The starting design was a 120-residue nanobody set against an acylphosphatase from Acidobacteriota, with its CDRs gathered around one helix and its framework resting on neighbouring loops. Every structure and outcome here reflects how a prediction model saw the interface, and none was measured in a lab.

Target sequence: MSAYRYFVKGRVQGVGYRYFVLQEAEALGIAGFARNLPDGRVEVVAEGPDEALGRFEDRLRQGPAFATVSTVERVDSAPRGDAGFHIR

Starting nanobody: EVQLLESGGGLVQPGGSLRLSCAASGFTFSKKIMSWVRQAPGKGPEWVSAISRRGTETDYADSVKGRFTISRDNSKNTLYLQMNSLRAEDTAVYYCAKLGYINGRYGYYRGQGTLVTVSS

This is the structural model for those sequences.
Amino acid sequence: MSAYRYFVKGRVQGVGYRYFVLQEAEALGIAGFARNLPDGRVEVVAEGPDEALGRFEDRLRQGPAFATVSTVERVDSAPRGDAGFHIR
Amino acid sequence: EVQLLESGGGLVQPGGSLRLSCAASGFTFSKKIMSWVRQAPGKGPEWVSAISRRGTETDYADSVKGRFTISRDNSKNTLYLQMNSLRAEDTAVYYCAKLGYINGRYGYYRGQGTLVTVSS
């Protein structure tokens, strides 16, 4: 089990990116949340098994068809014990 | 085979309302996040709204917040979009969409769309 905070830059707001992230998180059993930041990035807080988080991170870099992901910055985080994954 | 069939479009005056429906088959609807996207004449596609698997979480593009409501009925495999206070800029072909793999790539499955025309 690991926990990370991601900052996703690119054309990622107003294009369904957070809902793409929610779908991937639910499929992989990742808990946490995604939210739009005022500077145009998307913040993703994620917690789960190490293997699932690896796959989840690859999906964040890929993004959905309407998005263009420029960078994904990862910062270590303490586990929070979140139940499920939510859009904030 | 994934099939999405949108309906409910038509001609409406500004300020009017329409309710769009999307009949889904070929996948487990209740396990998928669903979206509406639209494409105005001569423009690129625009994401409109999305809804979680259970319908408890929703989100909207800023241009439609407060006027459109997305919903779903998992027992009927149907996605809805209630559109109120329609404006000329809402004129577009509206598509029901789901994410999935297409030939090893992650993309959107979309139906044929339903045309909404808002005209004074």
């Amino acid at each position: 089990m690991s926990a990370y905070r991601y900052f996703v830059k690119g054309r990622v707001q107003g294009v369904g990116y957070r809902y793409f992230v929610l779908q991937e998180a639910e499929a992989l059993g990742i808990a946490g949340f995604a939210r739009n930041l005022p500077d145009g990035r998307v913040e993703v807080v994620a917690e789960g098994p190490d293997e699932a988080l690896g796959r989840f991170e690859d999906r964040l870099r890929q993004g959905p068809a309407f998005a263009t992901v420029s960078t994904v910055e990862r910062v270590d985080s303490a586990p929070r014990g979140d139940a499920g994954f939510h859009i904030r | 085979e994934v099939q999405l069939l949108e309906s409910g479009g038509g001609l409406v005056q500004p300020g009017g309302s329409l309710r769009l429906s999307c009949a889904a088959s070929g996948f487990t609807f209740s396990k998928k996040i669903m979206s509406w996207v639209r494409q105005a004449p001569g423009k690129g596609p625009e994401w409109v709204s999305a809804i979680s698997r259970r319908g408890t979480e929703t989100d909207y593009a800023d241009s439609v917040k407060g006027r459109f409501t997305i919903s779903r009925d998992n027992s009927k495999n149907t996605l809805y979009l209630q559109m109120n206070s329609l404006r000329a800029e809402d004129t577009a072909v509206y598509y029901c969409a789901k994410l999935g793999y297409i030939n090893g790539r992650y993309g959107y499955y979309r139906g044929q769309g339903t045309l909404v025309t808002v005209s004074s």

Numbering is sequential along each chain and follows no antibody scheme. The binder's Ile33, Ala50 and Leu99 covered target Tyr19, Phe20, Leu22 and Gln23 on that helix, flanked by salt bridges from binder Asp59 to target Arg18 and binder Arg53 to target Glu26. Framework Trp47 lay against the target's Gly14 to Gly16 loop, while binder Val37, Pro45 and Tyr108 met target Phe66.

## Candidate 1: T58L

Thr58, in CDR2, hydrogen-bonded through its backbone to target Tyr19. Leucine left predicted binding about the same. No reliable pose emerged, so its contacts could not be read.

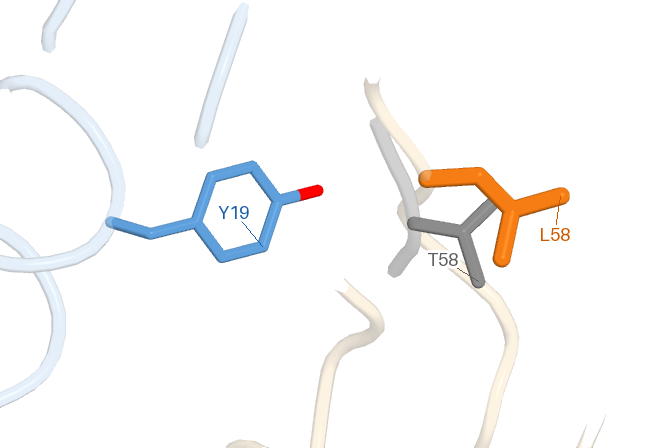
T58L beside target Tyr19, with the old side chain gray, the new one orange and the target blue. Here and below, any dashes link polar atoms that lie close in one sampled model; the text follows the consensus of the predictions, so the two can differ.

## Candidate 2: E57L

The binder's Glu57 made a backbone hydrogen bond to target Tyr19 and also hydrogen-bonded to His86. The predicted effect of leucine was neutral. It only grazed Tyr19, suggesting that the glutamate's bonds had been worth little.

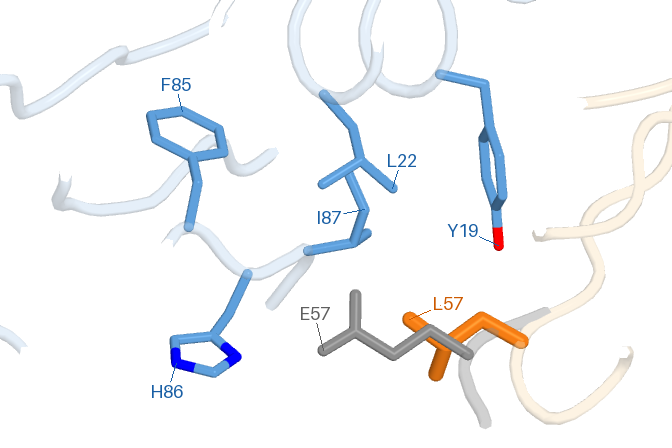
E57L with target Tyr19, His86 and Ile87.

## Candidate 3: Y101L

In CDR3, Tyr101 leaned on target Arg59. Exchanging it for leucine made no real difference to expected affinity. Leu101 found no lasting partner, so the original contact was probably dispensable.

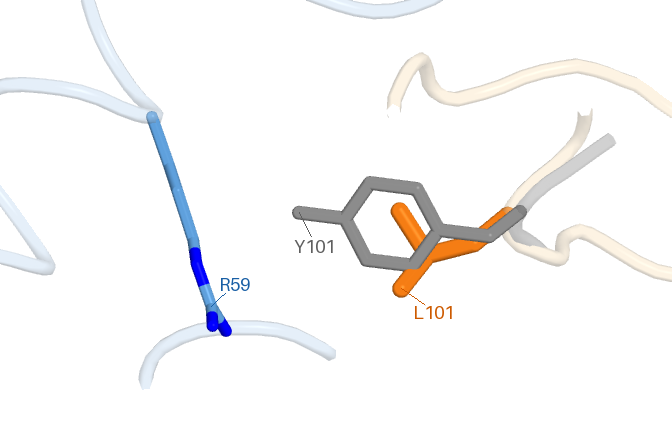
Y101L near target Arg59.

## Candidate 4: T58H

Histidine replaced binder Thr58, whose backbone bonded to target Tyr19. The edit was expected to enhance affinity, and this became the best design so far. His58 kept the bond, while binder Tyr106 gained contact with target Gln62 and binder Glu57 lost its backbone bond to Tyr19. These shifts offered no clear explanation for the gain.

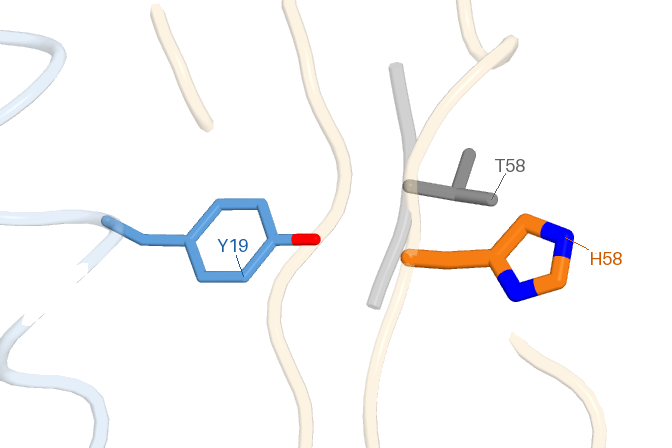
T58H beside target Tyr19.

## Candidate 5: Y108W

Tyr108 of CDR3, which rested against target Phe66, became tryptophan. The predicted effect was negative. Trp108 still met Phe66, but binder Tyr106 lost its hydrogen bond to target Arg59 and its contact with Gln62. The larger ring may have nudged the loop out of place.

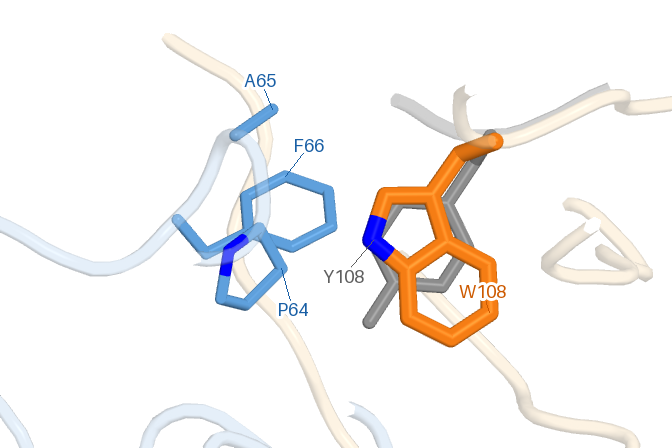
Y108W with target Pro64, Ala65 and Phe66.

## Candidate 6: E57F

Binder Glu57, by now lying against target Ile87, was changed to phenylalanine. This was predicted to boost binding greatly, and it was carried forward with T58H. The ring touched target Tyr19, His86 and Ile87, and binder Asp59 gained a hydrogen bond to Tyr19, though binder Tyr106 stopped packing against target Glu24. A broad aromatic face probably bridged the helix and the terminal strand as glutamate and leucine could not.

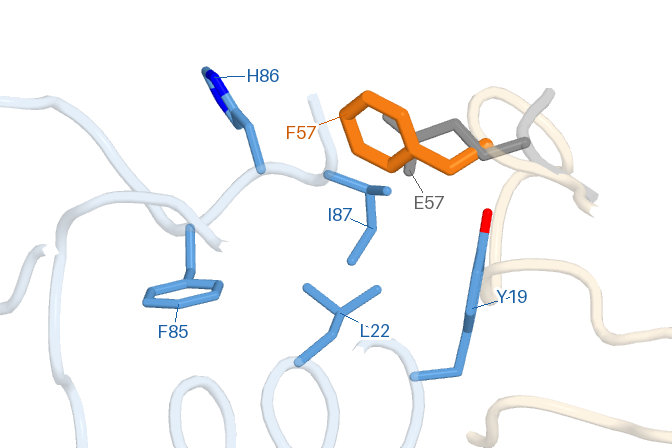
E57F among target Tyr19, His86 and Ile87.

## Candidate 7: R53Q

Glutamine took the place of CDR2 Arg53, the salt-bridge partner of target Glu26. The change was expected to reduce affinity sharply. Gln53 managed a hydrogen bond to Glu26, and binder Asp59 lost its bond to target Tyr19. A neutral amide was apparently a poor substitute for a complementary charge.

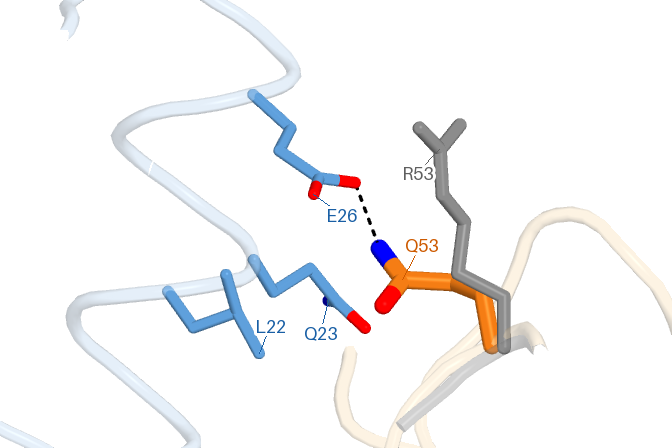
R53Q with target Leu22, Gln23 and Glu26.

## Candidate 8: I33V

Ile33, in CDR1, sat against target Tyr19, Leu22 and Gln23. Trimming it to valine had a positive predicted effect, and the edit joined T58H+E57F in the best design so far. Val33 kept those contacts and added a backbone hydrogen bond to Gln23, although binder Trp47 lost a contact with target Phe66. The smaller side chain may have let CDR1 settle closer to the helix.

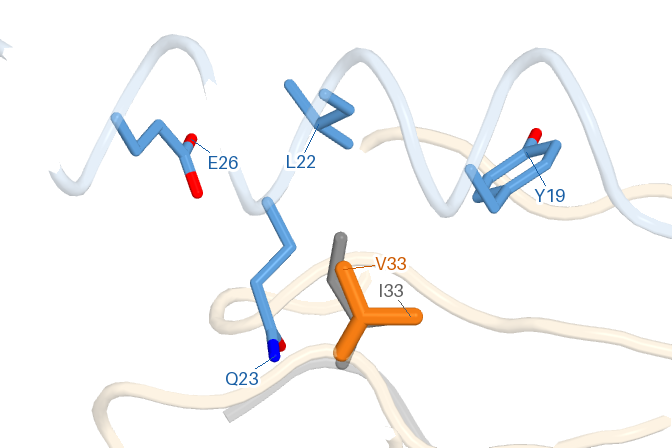
I33V facing target Tyr19, Leu22 and Gln23.

## Candidate 9: R53K

Binder Arg53, paired with target Glu26, became lysine. Predicted binding held steady, and arginine stayed. Lys53 preserved the packing and salt bridge, while binder Tyr106 slipped off target Pro64. Set beside the glutamine result, this suggested that positive charge was what mattered.

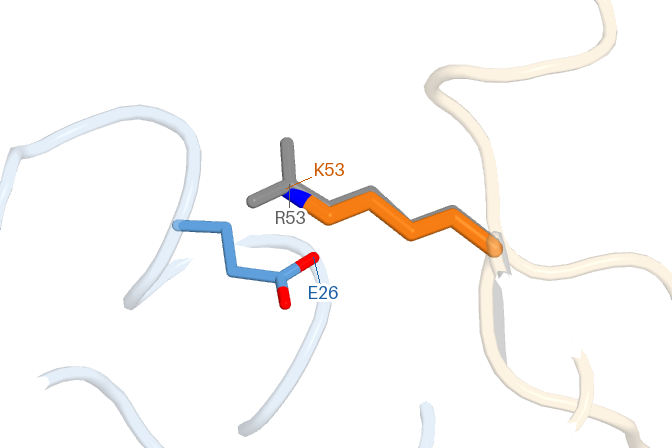
R53K opposite target Glu26.

## Candidate 10: F57L

The binder's Phe57 spanned target Tyr19, His86 and Ile87. Leucine there was predicted to diminish binding severely. It reached Tyr19 and Ile87 but missed His86, and binder Asp59 lost its hydrogen bond to Tyr19. Hydrophobicity alone seemed insufficient.

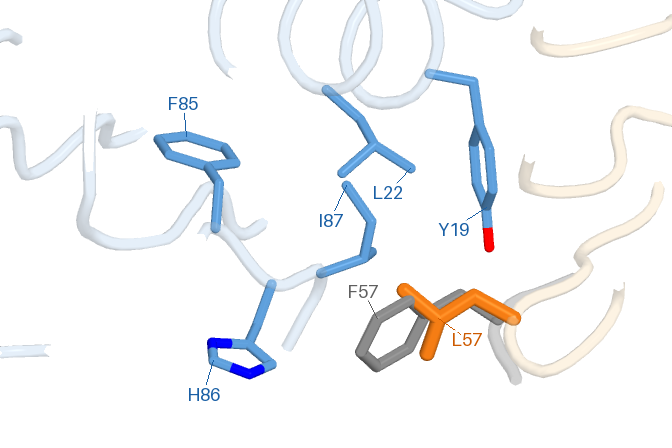
F57L with target Tyr19, His86 and Ile87.

## Candidate 11: L99N

Leu99 of CDR3 covered target Phe20 and Gln23. With asparagine, the predicted effect was negative. Asn99 merely brushed target Phe20 and Pro64, and binder Tyr106 traded its hydrogen bonds to target Arg59 and Ala65 for one to Glu24. A polar amide likely made a poor cover for the Phe20 ring.

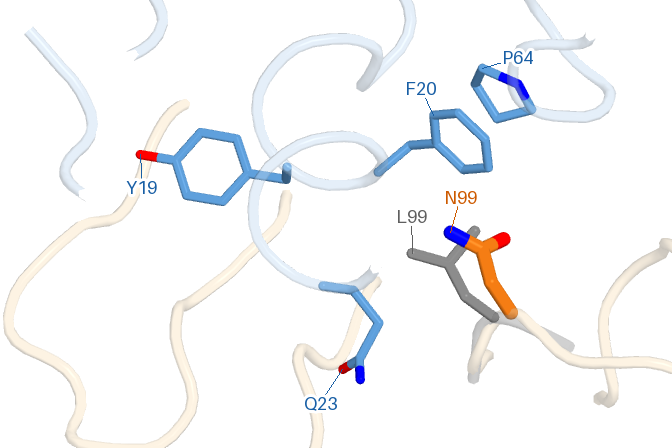
L99N near target Phe20, Gln23 and Pro64.

## Candidate 12: D59E

Asp59, in CDR2, formed a salt bridge with target Arg18 and both touched and hydrogen-bonded to Tyr19. Lengthening it to glutamate was expected to reduce affinity. Of those contacts, only the packing against Tyr19 survived. The extra methylene probably carried the carboxylate past its partners.

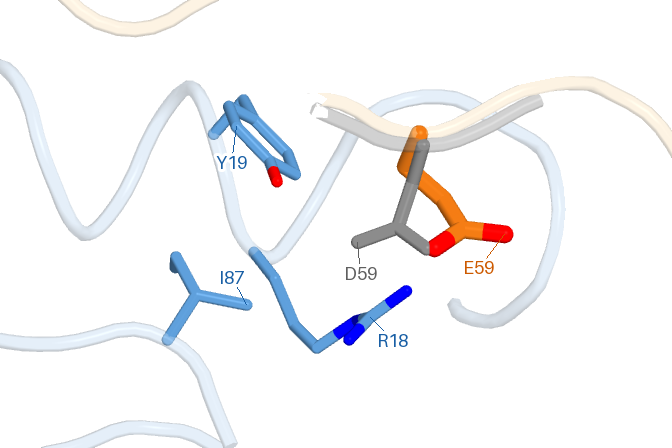
D59E with target Arg18, Tyr19 and Ile87.

## Candidate 13: F57V

Valine replaced binder Phe57, the ring against target Tyr19, His86 and Ile87. The predicted effect on binding was negative. Val57 touched only Ile87, and binder Asp59 again lost its bond to Tyr19. Valine was presumably too short to link helix and strand.

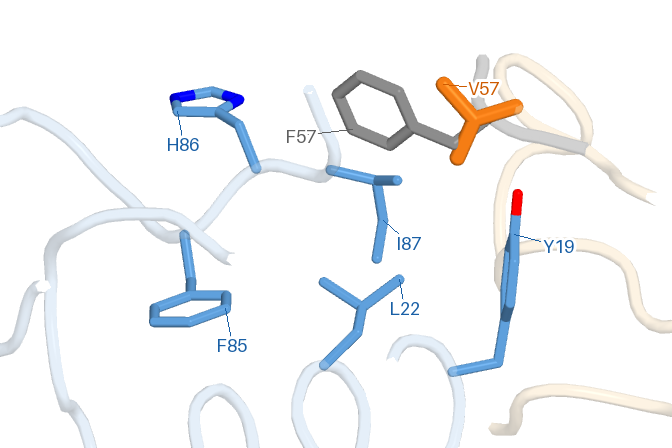
F57V near target Tyr19, His86 and Ile87.

## Candidate 14: G107T

Gly107, in CDR3, made only glancing contact with target Ala65. Threonine was predicted to diminish binding. It engaged Ala65 no better, while binder Leu99 lost target Gln23 and binder Tyr106 lost target Pro64. The loop may have depended on glycine's small size or backbone freedom.

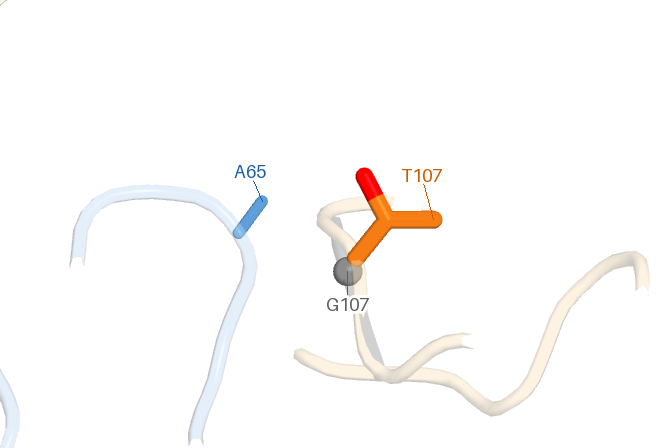
G107T beside target Ala65.

## Candidate 15: V33Y

Binder Val33 nestled against target Tyr19, Leu22 and Gln23, with a backbone bond to the last. Tyrosine was expected to reduce affinity greatly. The pose was too uncertain to interpret, though a bulky ring could plausibly have crowded a site that preferred valine to isoleucine.

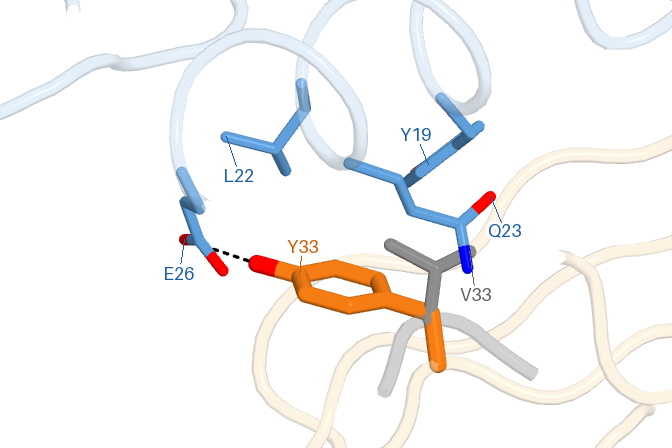
V33Y facing target Tyr19, Leu22 and Gln23.

## Candidate 16: Y106W

Tyr106 of CDR3 touched target Phe20, Arg59, Gln62 and Pro64, hydrogen-bonded to Arg59 and paired backbone to backbone with Ala65. Tryptophan left expected affinity essentially unchanged and was not kept. It retained the packing and backbone bond, added target Glu24, and hydrogen-bonded to Gln62 in place of Arg59. Either aromatic seemed to suit this surface.

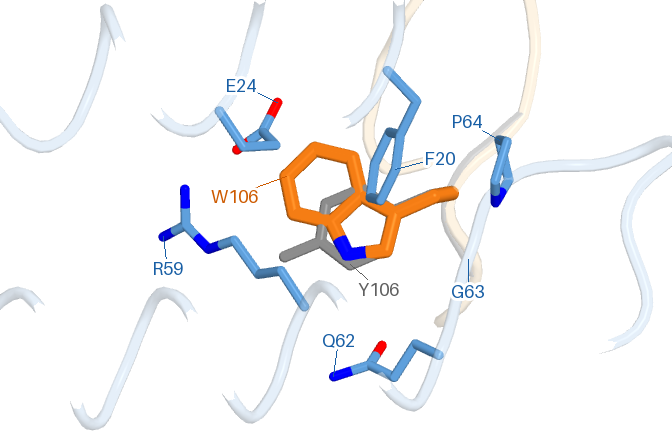
Y106W among target Phe20, Glu24, Arg59, Gln62 and Pro64.

## Candidate 17: F57I

Binder Phe57, in contact with target Tyr19, His86 and Ile87, became isoleucine. The predicted effect was strongly negative. There was no dependable pose to inspect, but the result agreed with leucine and valine in pointing to a need for the ring.

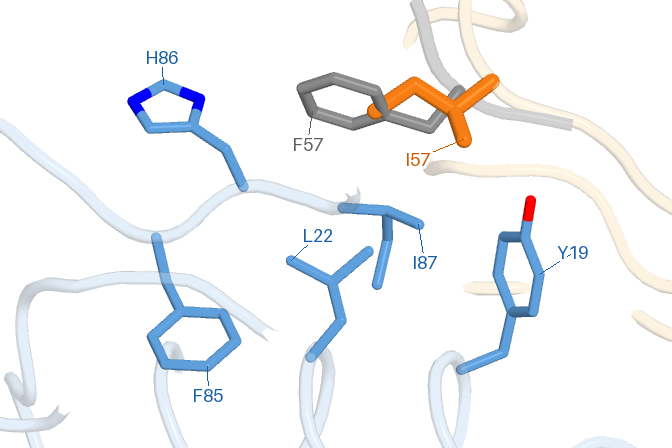
F57I with target Tyr19, His86 and Ile87.

## Candidate 18: Y108M

The binder's Tyr108 now rested on target Ala65 as well as Phe66. Methionine was predicted to diminish binding by a wide margin. It held only Phe66, and despite new hydrogen bonds elsewhere in CDR3, binder Leu99 lost target Gln23 and binder Tyr106 lost target Arg59. Since tryptophan had also disturbed the loop, tyrosine's particular shape probably braced it.

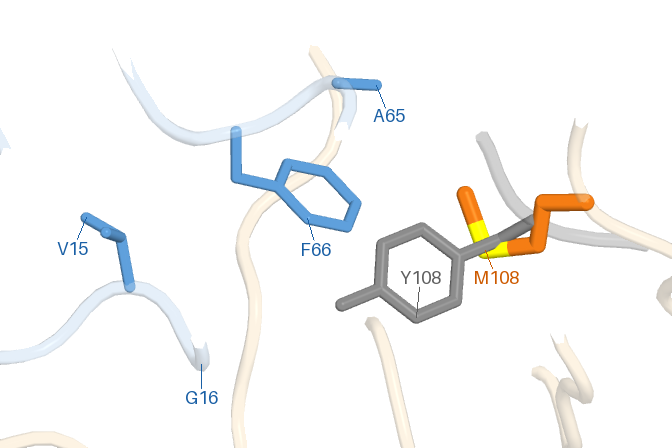
Y108M near target Ala65 and Phe66.

## Candidate 19: A50T

Ala50, in CDR2, lay against target Tyr19. A steep reduction in affinity was expected with threonine. The complex could not be placed with confidence, so crowding of Tyr19 by the branched side chain remained only a guess.

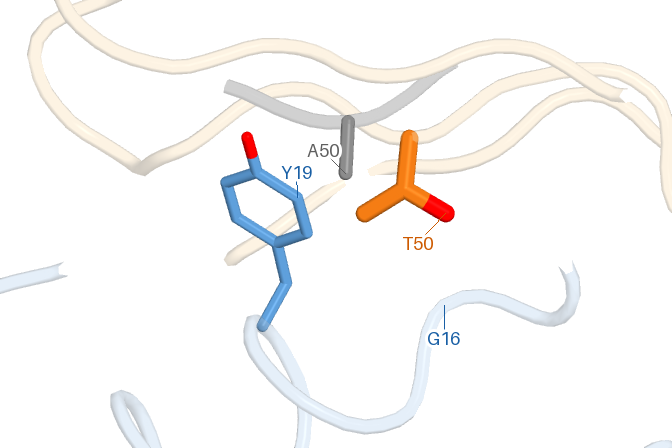
A50T with target Gly16 and Tyr19.

## The best design and what the target wanted

The best design overall was I33V+E57F+T58H, predicted to bind far better than the start.

Final nanobody: EVQLLESGGGLVQPGGSLRLSCAASGFTFSKKVMSWVRQAPGKGPEWVSAISRRGTFHDYADSVKGRFTISRDNSKNTLYLQMNSLRAEDTAVYYCAKLGYINGRYGYYRGQGTLVTVSS

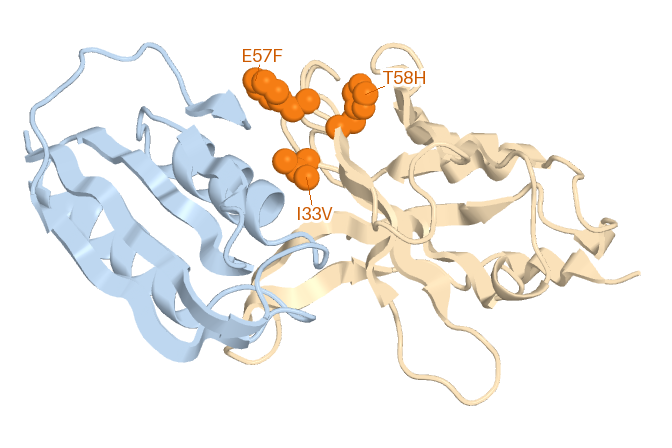
The final complex, with the target pale blue, the binder pale orange and the side chains of I33V+E57F+T58H as orange spheres.

The predictions favored a close fit around target Tyr19: compact side chains at binder positions 33 and 50, valine and alanine, and a phenylalanine at 57 reaching across to target His86 and Ile87. Histidine at 58 helped for reasons the contacts left unclear. On either side, they favored complementary charges, with arginine or lysine at binder position 53 for target Glu26 and the short aspartate at 59 for target Arg18.

In CDR3, the preferred set was hydrophobic Leu99 over target Phe20, tyrosine or tryptophan at 106, glycine at 107, and tyrosine at 108 joining the framework around target Phe66. The predictions argued against added bulk at binder positions 33, 50 and 107, aliphatic residues at 57, a neutral residue at 53, a longer acid at 59, a polar residue at 99, and tryptophan or methionine at 108.